# A nanobody against the ribonuclease P protein component

The target, the protein component of ribonuclease P: MNTFKKEERLCSRKSLDLLFKNGSSFLLYPYRISYLFVSEAQRFPVQVVINVAKKRYKRAVDRNLIKRRIREAYRLQKEQELYTLLPGNNPLLLLSVQFVGKKIYDFSFLEKKLSAAFKRLTADLEVKKPNTGKSDEGN

The starting nanobody: QVQLVETGGGLVQPGGSLRLSCTASGFTLSEYIVTWYRQAPGKQRELVAVIGRSGSFTNYTDSVRGRFTISRDNTKNMVYLQMNSLKPEDTAVYYCNVPRNDSWGQGTQVTVSS

This is the structural model for those sequences.
């Protein structure tokens, strides 16, 4: 259940441009979250990009460390804390998780704050779902 | 079982306006995300707009942004799609949908013709 496949990653320049032109965003330190629903045929309900602000972290090694920690936190949480609370694979959620923190935080801090960000993201979107071990999404 | 009903479709000239309404029987819309989709002849159904449970979150497909407005009145159990500056490309059957429950209306025809 804790996979993170290529189809779950937001790589399309067109989709990135749509997200940052038209998406909604909020700040929950150390993250800025941007998101947008689009109509696409996809296997997974979310495509995510994880970024670190270059102007604060000029060394690539630091940015890569931060990205790895956030990516791991996302991989562990996405299904239970995000996917199960979405309406399904259509509409698709485009998601940006941008780290804007003032220092490099350990995994525990990043994981806790990501969980809080997901709770805020899904607050207006949350619906109760049956057990996620079954496919019961609307078609 | 949720039954959704769309109203407000019709024939309108380019540049005109229509307001679509969606209501539900058998359940309270305020607990759910509601979407508008449309399907033009020979094309796949496409997302038009999304509204969150309280109405504070909205988003739109790029082709309608700035022209269409999704809104809701949870005290009346209604969701609306205000369509302004209509173009022939907006001609389609419009559906409201509650994705969580796979609930769809029967659709309402919108025709924009010069």
């Amino acid at each position: 259940m804790n996979t993170f496949k290529k189809e779950e990653r937001l790589c399309s320049r067109k989709s990135l441009d749509l997200l940052f032109k038209n998406g909604s965003s909020f700040l929950l330190y150390p993250y800025r979250i941007s998101y947008l629903f689009v109509s696409e045929a996809q296997r997974f309900p979310v495509q995510v990009v994880i970024n670190v602000a270059k102007k604060r972290y000029k060394r690539a090694v630091d940015r890569n460390l931060i990205k790895r920690r956030i990516r791991e936190a996302y991989r562990l949480q996405k299904e239970q804390e995000l996917y199960t609370l979405l309406p399904g694979n259509n509409p698709l959620l485009l998601l940006s998780v941008q780290f804007v923190g003032k220092k490099i935080y350990d995994f525990s801090f990043l994981e806790k704050k990501l969980s809080a960000a997901f709770k805020r993201l899904t607050a207006d979107l949350e619906v109760k779902k049956p057990n996620t071990g079954k496919s019961d999404e609307g078609n | 079982q949720v039954q959704l009903v769309e109203t407000g479709g019709g024939l309108v000239q380019p540049g005109g306006s229509l307001r679509l309404s969606c209501t539900a029987s058998g359940f309270t819309l305020s607990e759910y995300i509601v979407t508008w989709y449309r399907q033009a002849p020979g094309k796949q159904r496409e997302l038009v707009a999304v509204i969150g449970r309280s109405g504070s979150f909205t988003n739109y497909t790029d082709s309608v942004r700035g022209r269409f407005t999704i809104s809701r009145d949870n005290t009346k159990n209604m969701v609306y799609l205000q369509m302004n500056s209509l173009k022939p490309e907006d001609t389609a059957v419009y559906y409201c949908n509650v994705p969580r429950n796979d609930s769809w209306g029967q659709g309402t025809q919108v025709t924009v013709s010069s």

Both chains are numbered sequentially, without an antibody numbering scheme. In the starting model, the binder's CDR2 and framework lie against a target strand around Phe37, while other framework residues reach a helix at target Lys21 and Asn22. The CDRs also meet the target's Pro87 loop and its C-terminal segment, where a helix ends at Asp124 and Leu125 and a tail follows.

All structures and outcomes here are computed, not measured, with each change judged by how a prediction model scores the interface. Each step modifies the parent sequence, meaning the best design so far.

## CDR2 beside the target strand

Step 1 puts arginine in place of Thr58 in CDR2, and predicted affinity is essentially unchanged. Either side chain only grazes target Ser24, so this position seems peripheral. Binder Leu47 loses its packing on target Pro91, and binder Asn59 on target Phe37, at no evident cost. The parent sequence stays.

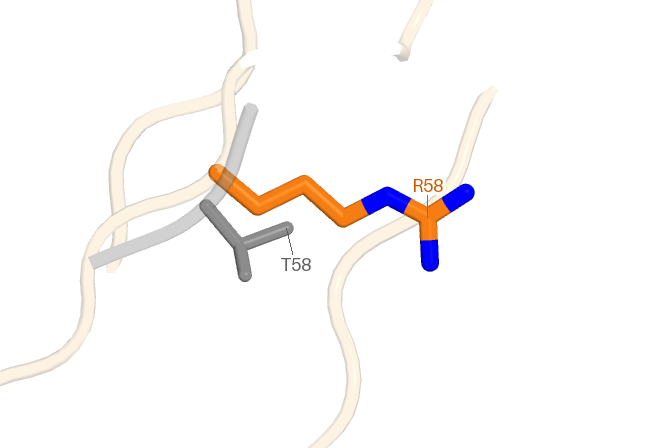
Arginine in place of Thr58, with no target residue near enough to draw; close-ups show old side chains in gray, new ones in orange and target residues in blue. In every panel, a dashed line is a polar contact in that particular model; only those that persist from model to model count as bonds in the text.

Step 2 tries glycine in place of Phe57, also in CDR2, and comes out far behind in the prediction. The phenylalanine rests against target Tyr35, Phe37, Asp124 and Leu125, spanning strand and helix. With glycine, the model cannot place the binder confidently. Removing the ring probably uncovers a largely hydrophobic patch and loosens the loop. Phe57 is kept.

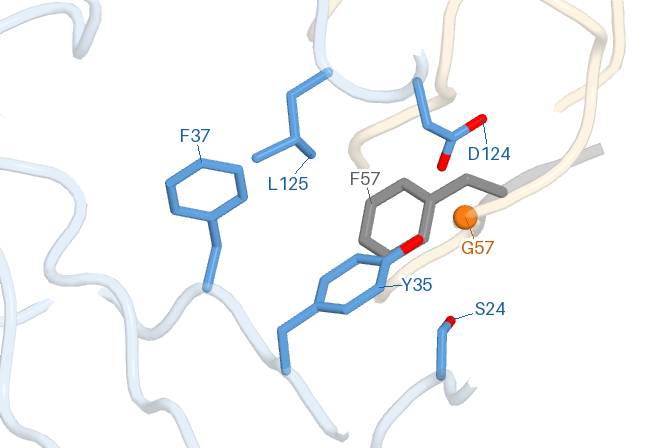
Glycine in place of Phe57, near target Tyr35, Phe37, Asp124 and Leu125.

## The Pro87 loop and the C-terminal segment

With asparagine in place of Pro99 in CDR3, step 3 is inferior by the score. The binder's proline lies against target Pro87, and the variant yields no reliable arrangement to inspect. Proline offers a nonpolar surface and restrains the backbone, and either property could be what is missed. Pro99 stays.

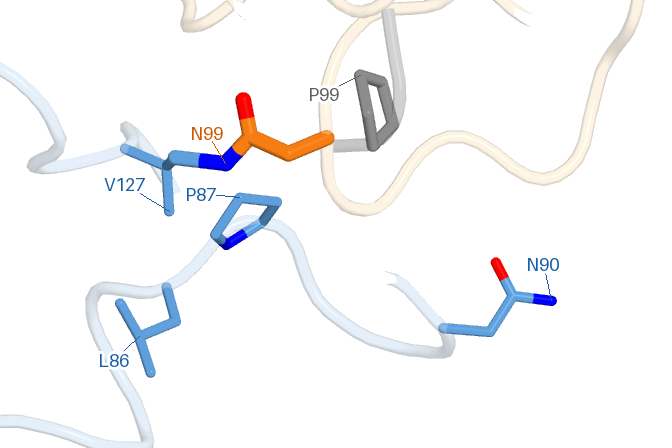
Asparagine in place of Pro99, near target Leu86, Pro87 and Val127.

Step 4 brings histidine in place of Arg53 in CDR2, and predicted affinity rises. Arginine hydrogen-bonds to the backbone at target Asp124 and Glu126 and leans on Glu126. Histidine packs along the target from Asp124 to Val127, hydrogen-bonds to the backbone of Ala123, and pairs its own backbone with that of Asp124 and Leu125. Nearby, binder Glu31 gains packing and a backbone hydrogen bond with target Val127, and binder Tyr32 meets target Glu126. A compact ring seems to let this segment settle closer. The variant becomes the parent sequence.

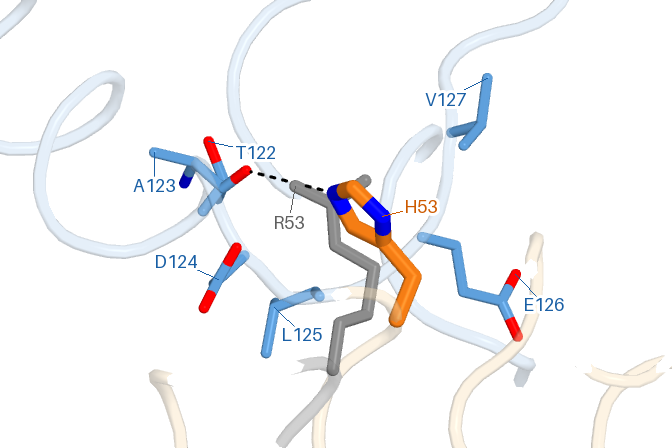
Histidine in place of Arg53, beside target Thr122 through Val127.

Step 5 combines serine in place of Tyr32, arginine in place of His53 and tryptophan in place of Arg100. Predicted affinity falls sharply, and no dependable complex emerges. In the parent sequence, all these binder positions touch target Glu126, with Arg100 of CDR3 now forming a salt bridge to it. Reversing the previous substitution probably contributes, but the blame cannot be apportioned. Nothing is carried forward.

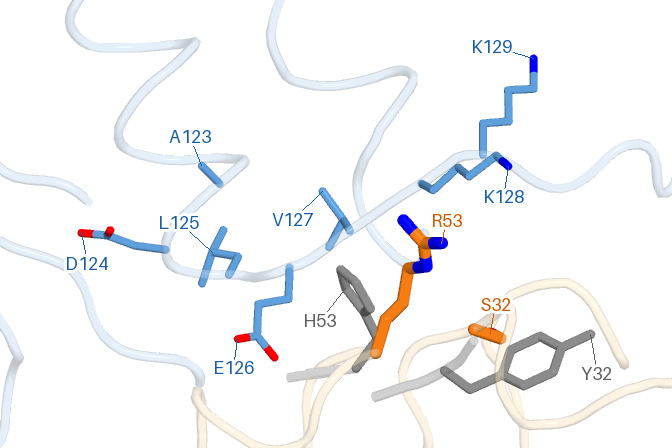
Arginine in place of His53 and serine in place of Tyr32, near target Ala123 through Lys129.

In step 6, methionine in place of Arg100 leaves the design far behind in the prediction. Besides its salt bridge, the arginine hydrogen-bonds to the backbone of target Leu86 and packs against Pro87 and Glu126. Methionine is also long, but lacks the charge and hydrogen-bond donors, and makes no lasting contact. Binder Glu31 also lets go of target Val127 and Lys129, suggesting that arginine helps position the tail. Arg100 remains.

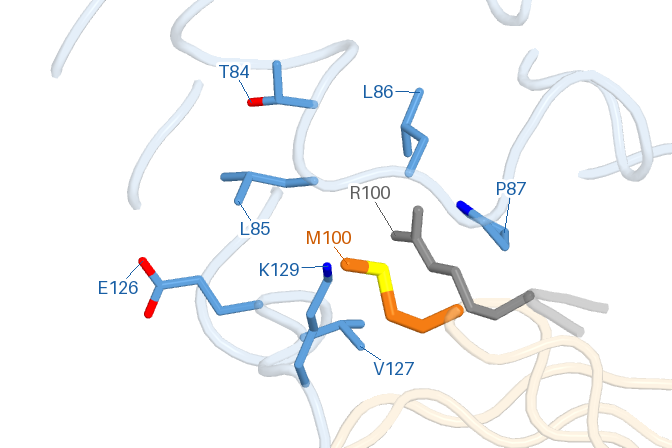
Methionine in place of Arg100, near target Leu86, Pro87, Glu126 and Val127.

Step 7 uses leucine in place of Ile33 in CDR1, and is superior by the score. Both residues pack on target Leu125 and Glu126 and hydrogen-bond to Glu126 through their backbone, but leucine trades target Pro87 for Phe37. Branching farther from the backbone may help it reach the hydrophobic patch. Elsewhere, binder Arg65 gains a hydrogen bond to target Asn22, while binder Tyr32 stops packing on target Glu126. Leu33 joins the parent sequence.

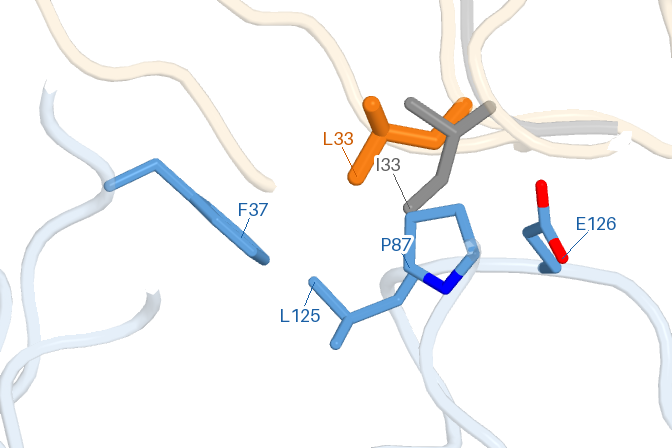
Leucine in place of Ile33, among target Phe37, Pro87, Leu125 and Glu126.

Step 8 introduces aspartate in place of Tyr32, arginine in place of His53 and valine in place of Phe57. Predicted affinity is much lower. Position 32 loses its hydrogen bond to target Lys129, position 53 packs only on target Asp124, and valine falls short of target Phe37. Binder Glu31 detaches from the tail. New hydrogen bonds from binder Ser54 and Ser56 to target Asp124 apparently cannot compensate, though no single substitution can be blamed. The parent sequence stands.

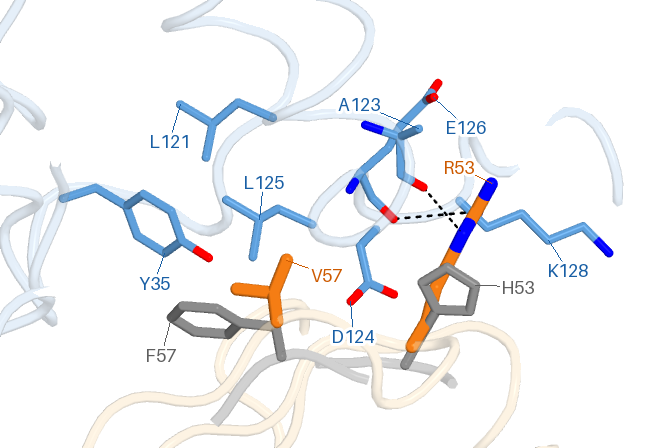
Arginine in place of His53 and valine in place of Phe57, near target Tyr35, Asp124, Leu125 and Glu126.

With aspartate in place of Glu31 in CDR1, step 9 finishes about level in the prediction. The shorter acid keeps the packing and backbone hydrogen bond with target Val127 but loses the salt bridge to Lys129. That charge pair seems to add little, perhaps because water competes for it. Glu31 is retained.

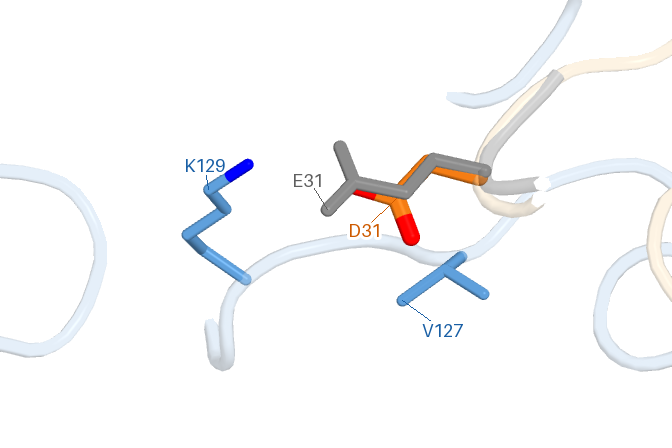
Aspartate in place of Glu31, beside target Val127 and Lys129.

## The surface around target Phe37

Step 10 places glycine in place of Val50 in CDR2, and predicted affinity drops steeply. Valine packs against target Phe37, whereas glycine makes no persistent contact. The binder shifts: its His53 meets target Lys128 and its Ser54 bonds to target Glu126, but its Glu31 loses the tail. The small hydrophobic side chain probably helps seat the whole interface, and Val50 is kept.

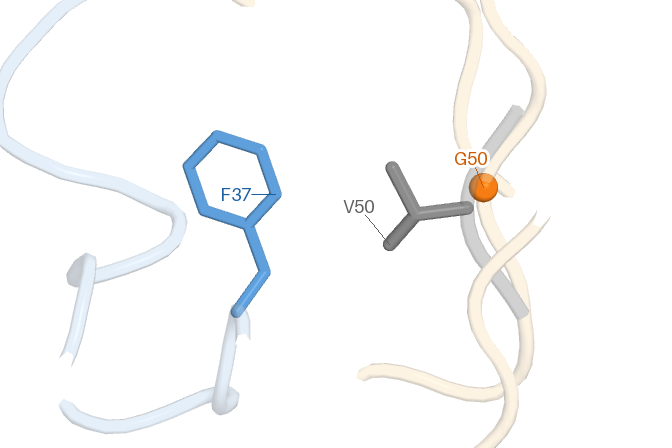
Glycine in place of Val50, opposite target Phe37.

Step 11 joins phenylalanine in place of Tyr32, isoleucine in place of Leu33 and glycine in place of Phe57. The result is far inferior by the score, with no trustworthy binding geometry. Position 32 gives up the hydroxyl that can bond to target Lys129, and the other substitutions remove side chains that pack on target Phe37 and Leu125. Gly57 alone was very costly earlier and may suffice to explain this. The variant is dropped.

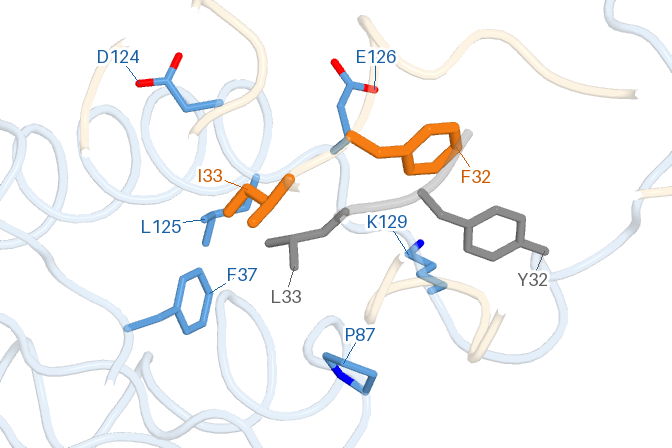
Isoleucine in place of Leu33 and phenylalanine in place of Tyr32, near target Phe37, Leu125, Glu126 and Lys129.

Step 12 alters CDR2 with leucine in place of Val50, isoleucine in place of Gly52 and leucine in place of Asn59. It comes out far behind in the prediction, and the binder's placement is uncertain. Added bulk may crowd target Phe37, or Asp124 and Leu125, which the glycine just brushes. Leucine also cannot reproduce the asparagine's hydrogen bond to the target Phe37 backbone. These causes cannot be separated, and none of the substitutions is kept.

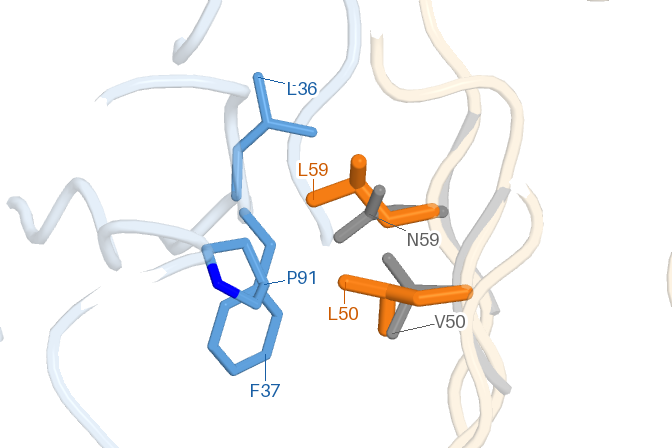
Leucine in place of both Asn59 and Val50, laid onto the earlier design's pose near target Leu36, Phe37 and Pro91.

## The CDRs along the target's tail

In step 13, lysine in place of Ser56, leucine in place of Asn59 and histidine in place of Arg100 together give a much lower predicted affinity. The binder shifts. Lysine only skims target Glu126, and leucine packs on target Phe37 and Pro91 without the asparagine's hydrogen bond. Histidine touches target Pro130, abandoning the arginine's links to Leu86, Pro87 and Glu126. Binder Glu31 again loses the tail. This resembles step 6, although losing arginine need not be the only cause. The parent sequence is unchanged.

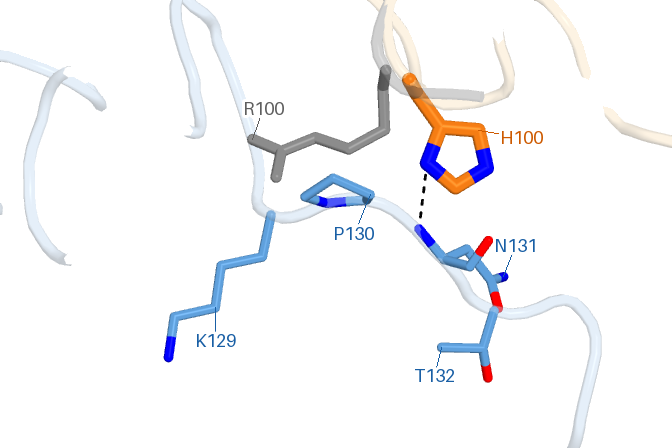
Histidine in place of Arg100, with the old binder laid onto the new pose, near target Lys129 through Thr132.

Step 14 tries aspartate in place of Ser30 in CDR1, and the score hardly moves. Serine is at the fringe of target Val127, and aspartate holds no contact. Binder Glu31 loses its salt bridge and binder His53 its backbone pairing with target Asp124, apparently without penalty. Ser30 stays.

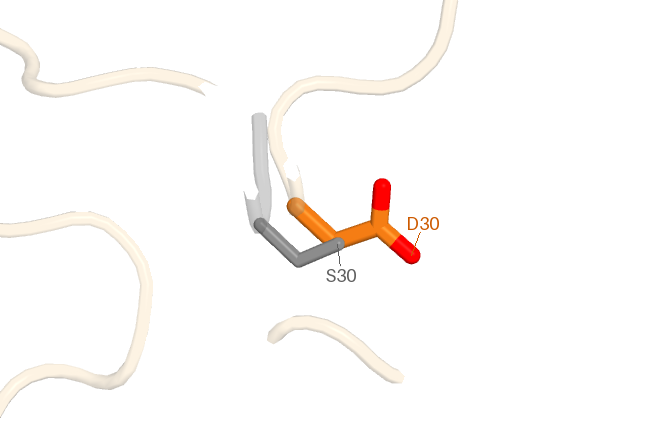
Aspartate in place of Ser30, with no target residue near enough to draw.

Step 15 combines aspartate in place of Glu31, tyrosine in place of His53 and threonine in place of Asp102, and comes out ahead in the prediction. The pose shifts along the tail. Tyrosine pairs backbones with target Glu126 and packs against Glu126, Lys128, Lys129 and Pro130. Binder Asp31 now pairs backbones with target Lys129 instead of Val127. Binder Leu33 leaves target Phe37 and Leu125 to pair with Val127, and binder Tyr32 packs on target Lys128.

Position 102 in CDR3 has no stable contact before or after, and Asp31 was neutral alone. The larger ring is therefore a plausible driver, but it is never tested by itself. All three substitutions are kept.

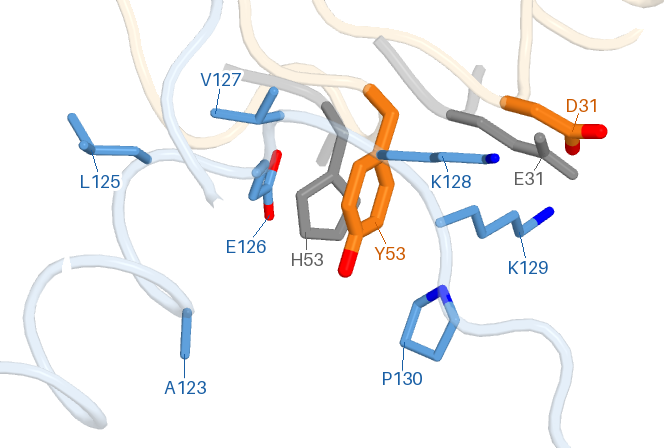
Tyrosine in place of His53 and aspartate in place of Glu31, beside target Leu125 through Pro130.

## The assembled interface

The best design overall is that of step 15: QVQLVETGGGLVQPGGSLRLSCTASGFTLSDYLVTWYRQAPGKQRELVAVIGYSGSFTNYTDSVRGRFTISRDNTKNMVYLQMNSLKPEDTAVYYCNVPRNTSWGQGTQVTVSS

It differs from the start by Asp31, Leu33, Tyr53 and Thr102. Its modelled interface is confident, and its predicted affinity is far higher.

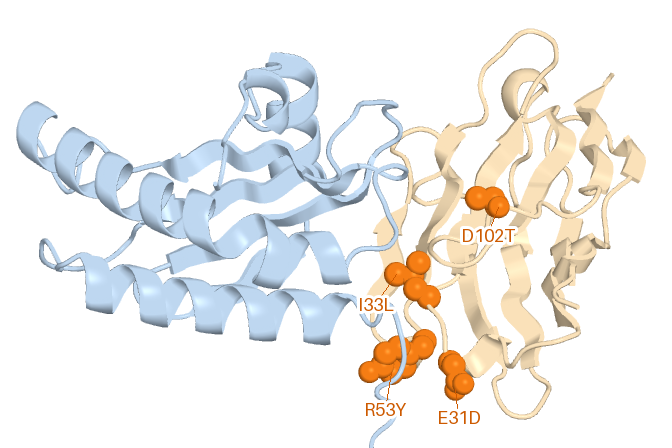
The final complex, with the target pale blue, the binder pale orange and side chains that differ from the start as orange spheres.

The predictions favor hydrophobic cover over target Tyr35, Phe37 and Leu125, with an aromatic ring at binder position 57 and valine at 50. Along the tail, they favor a ring at binder 53, leucine at 33, and backbone hydrogen bonds from binder 31, 33 and 53. At the Pro87 loop, they favor binder Pro99 for packing and Arg100, which finally hydrogen-bonds to the target backbone at Tyr83, Leu86 and Pro87.

Binder Asn59 bonds to the target strand but is never changed alone. The framework contacts, Leu47 on that strand and Asp62 and Arg65 at target Lys21 and Asn22, are untested. Binder positions 30 and 58 tolerate the charges tried, and either acid serves at 31. The predictions argue against glycine at 50 or 57, replacing Pro99 or Arg100, and adding bulk at 50, 52 and 59 together.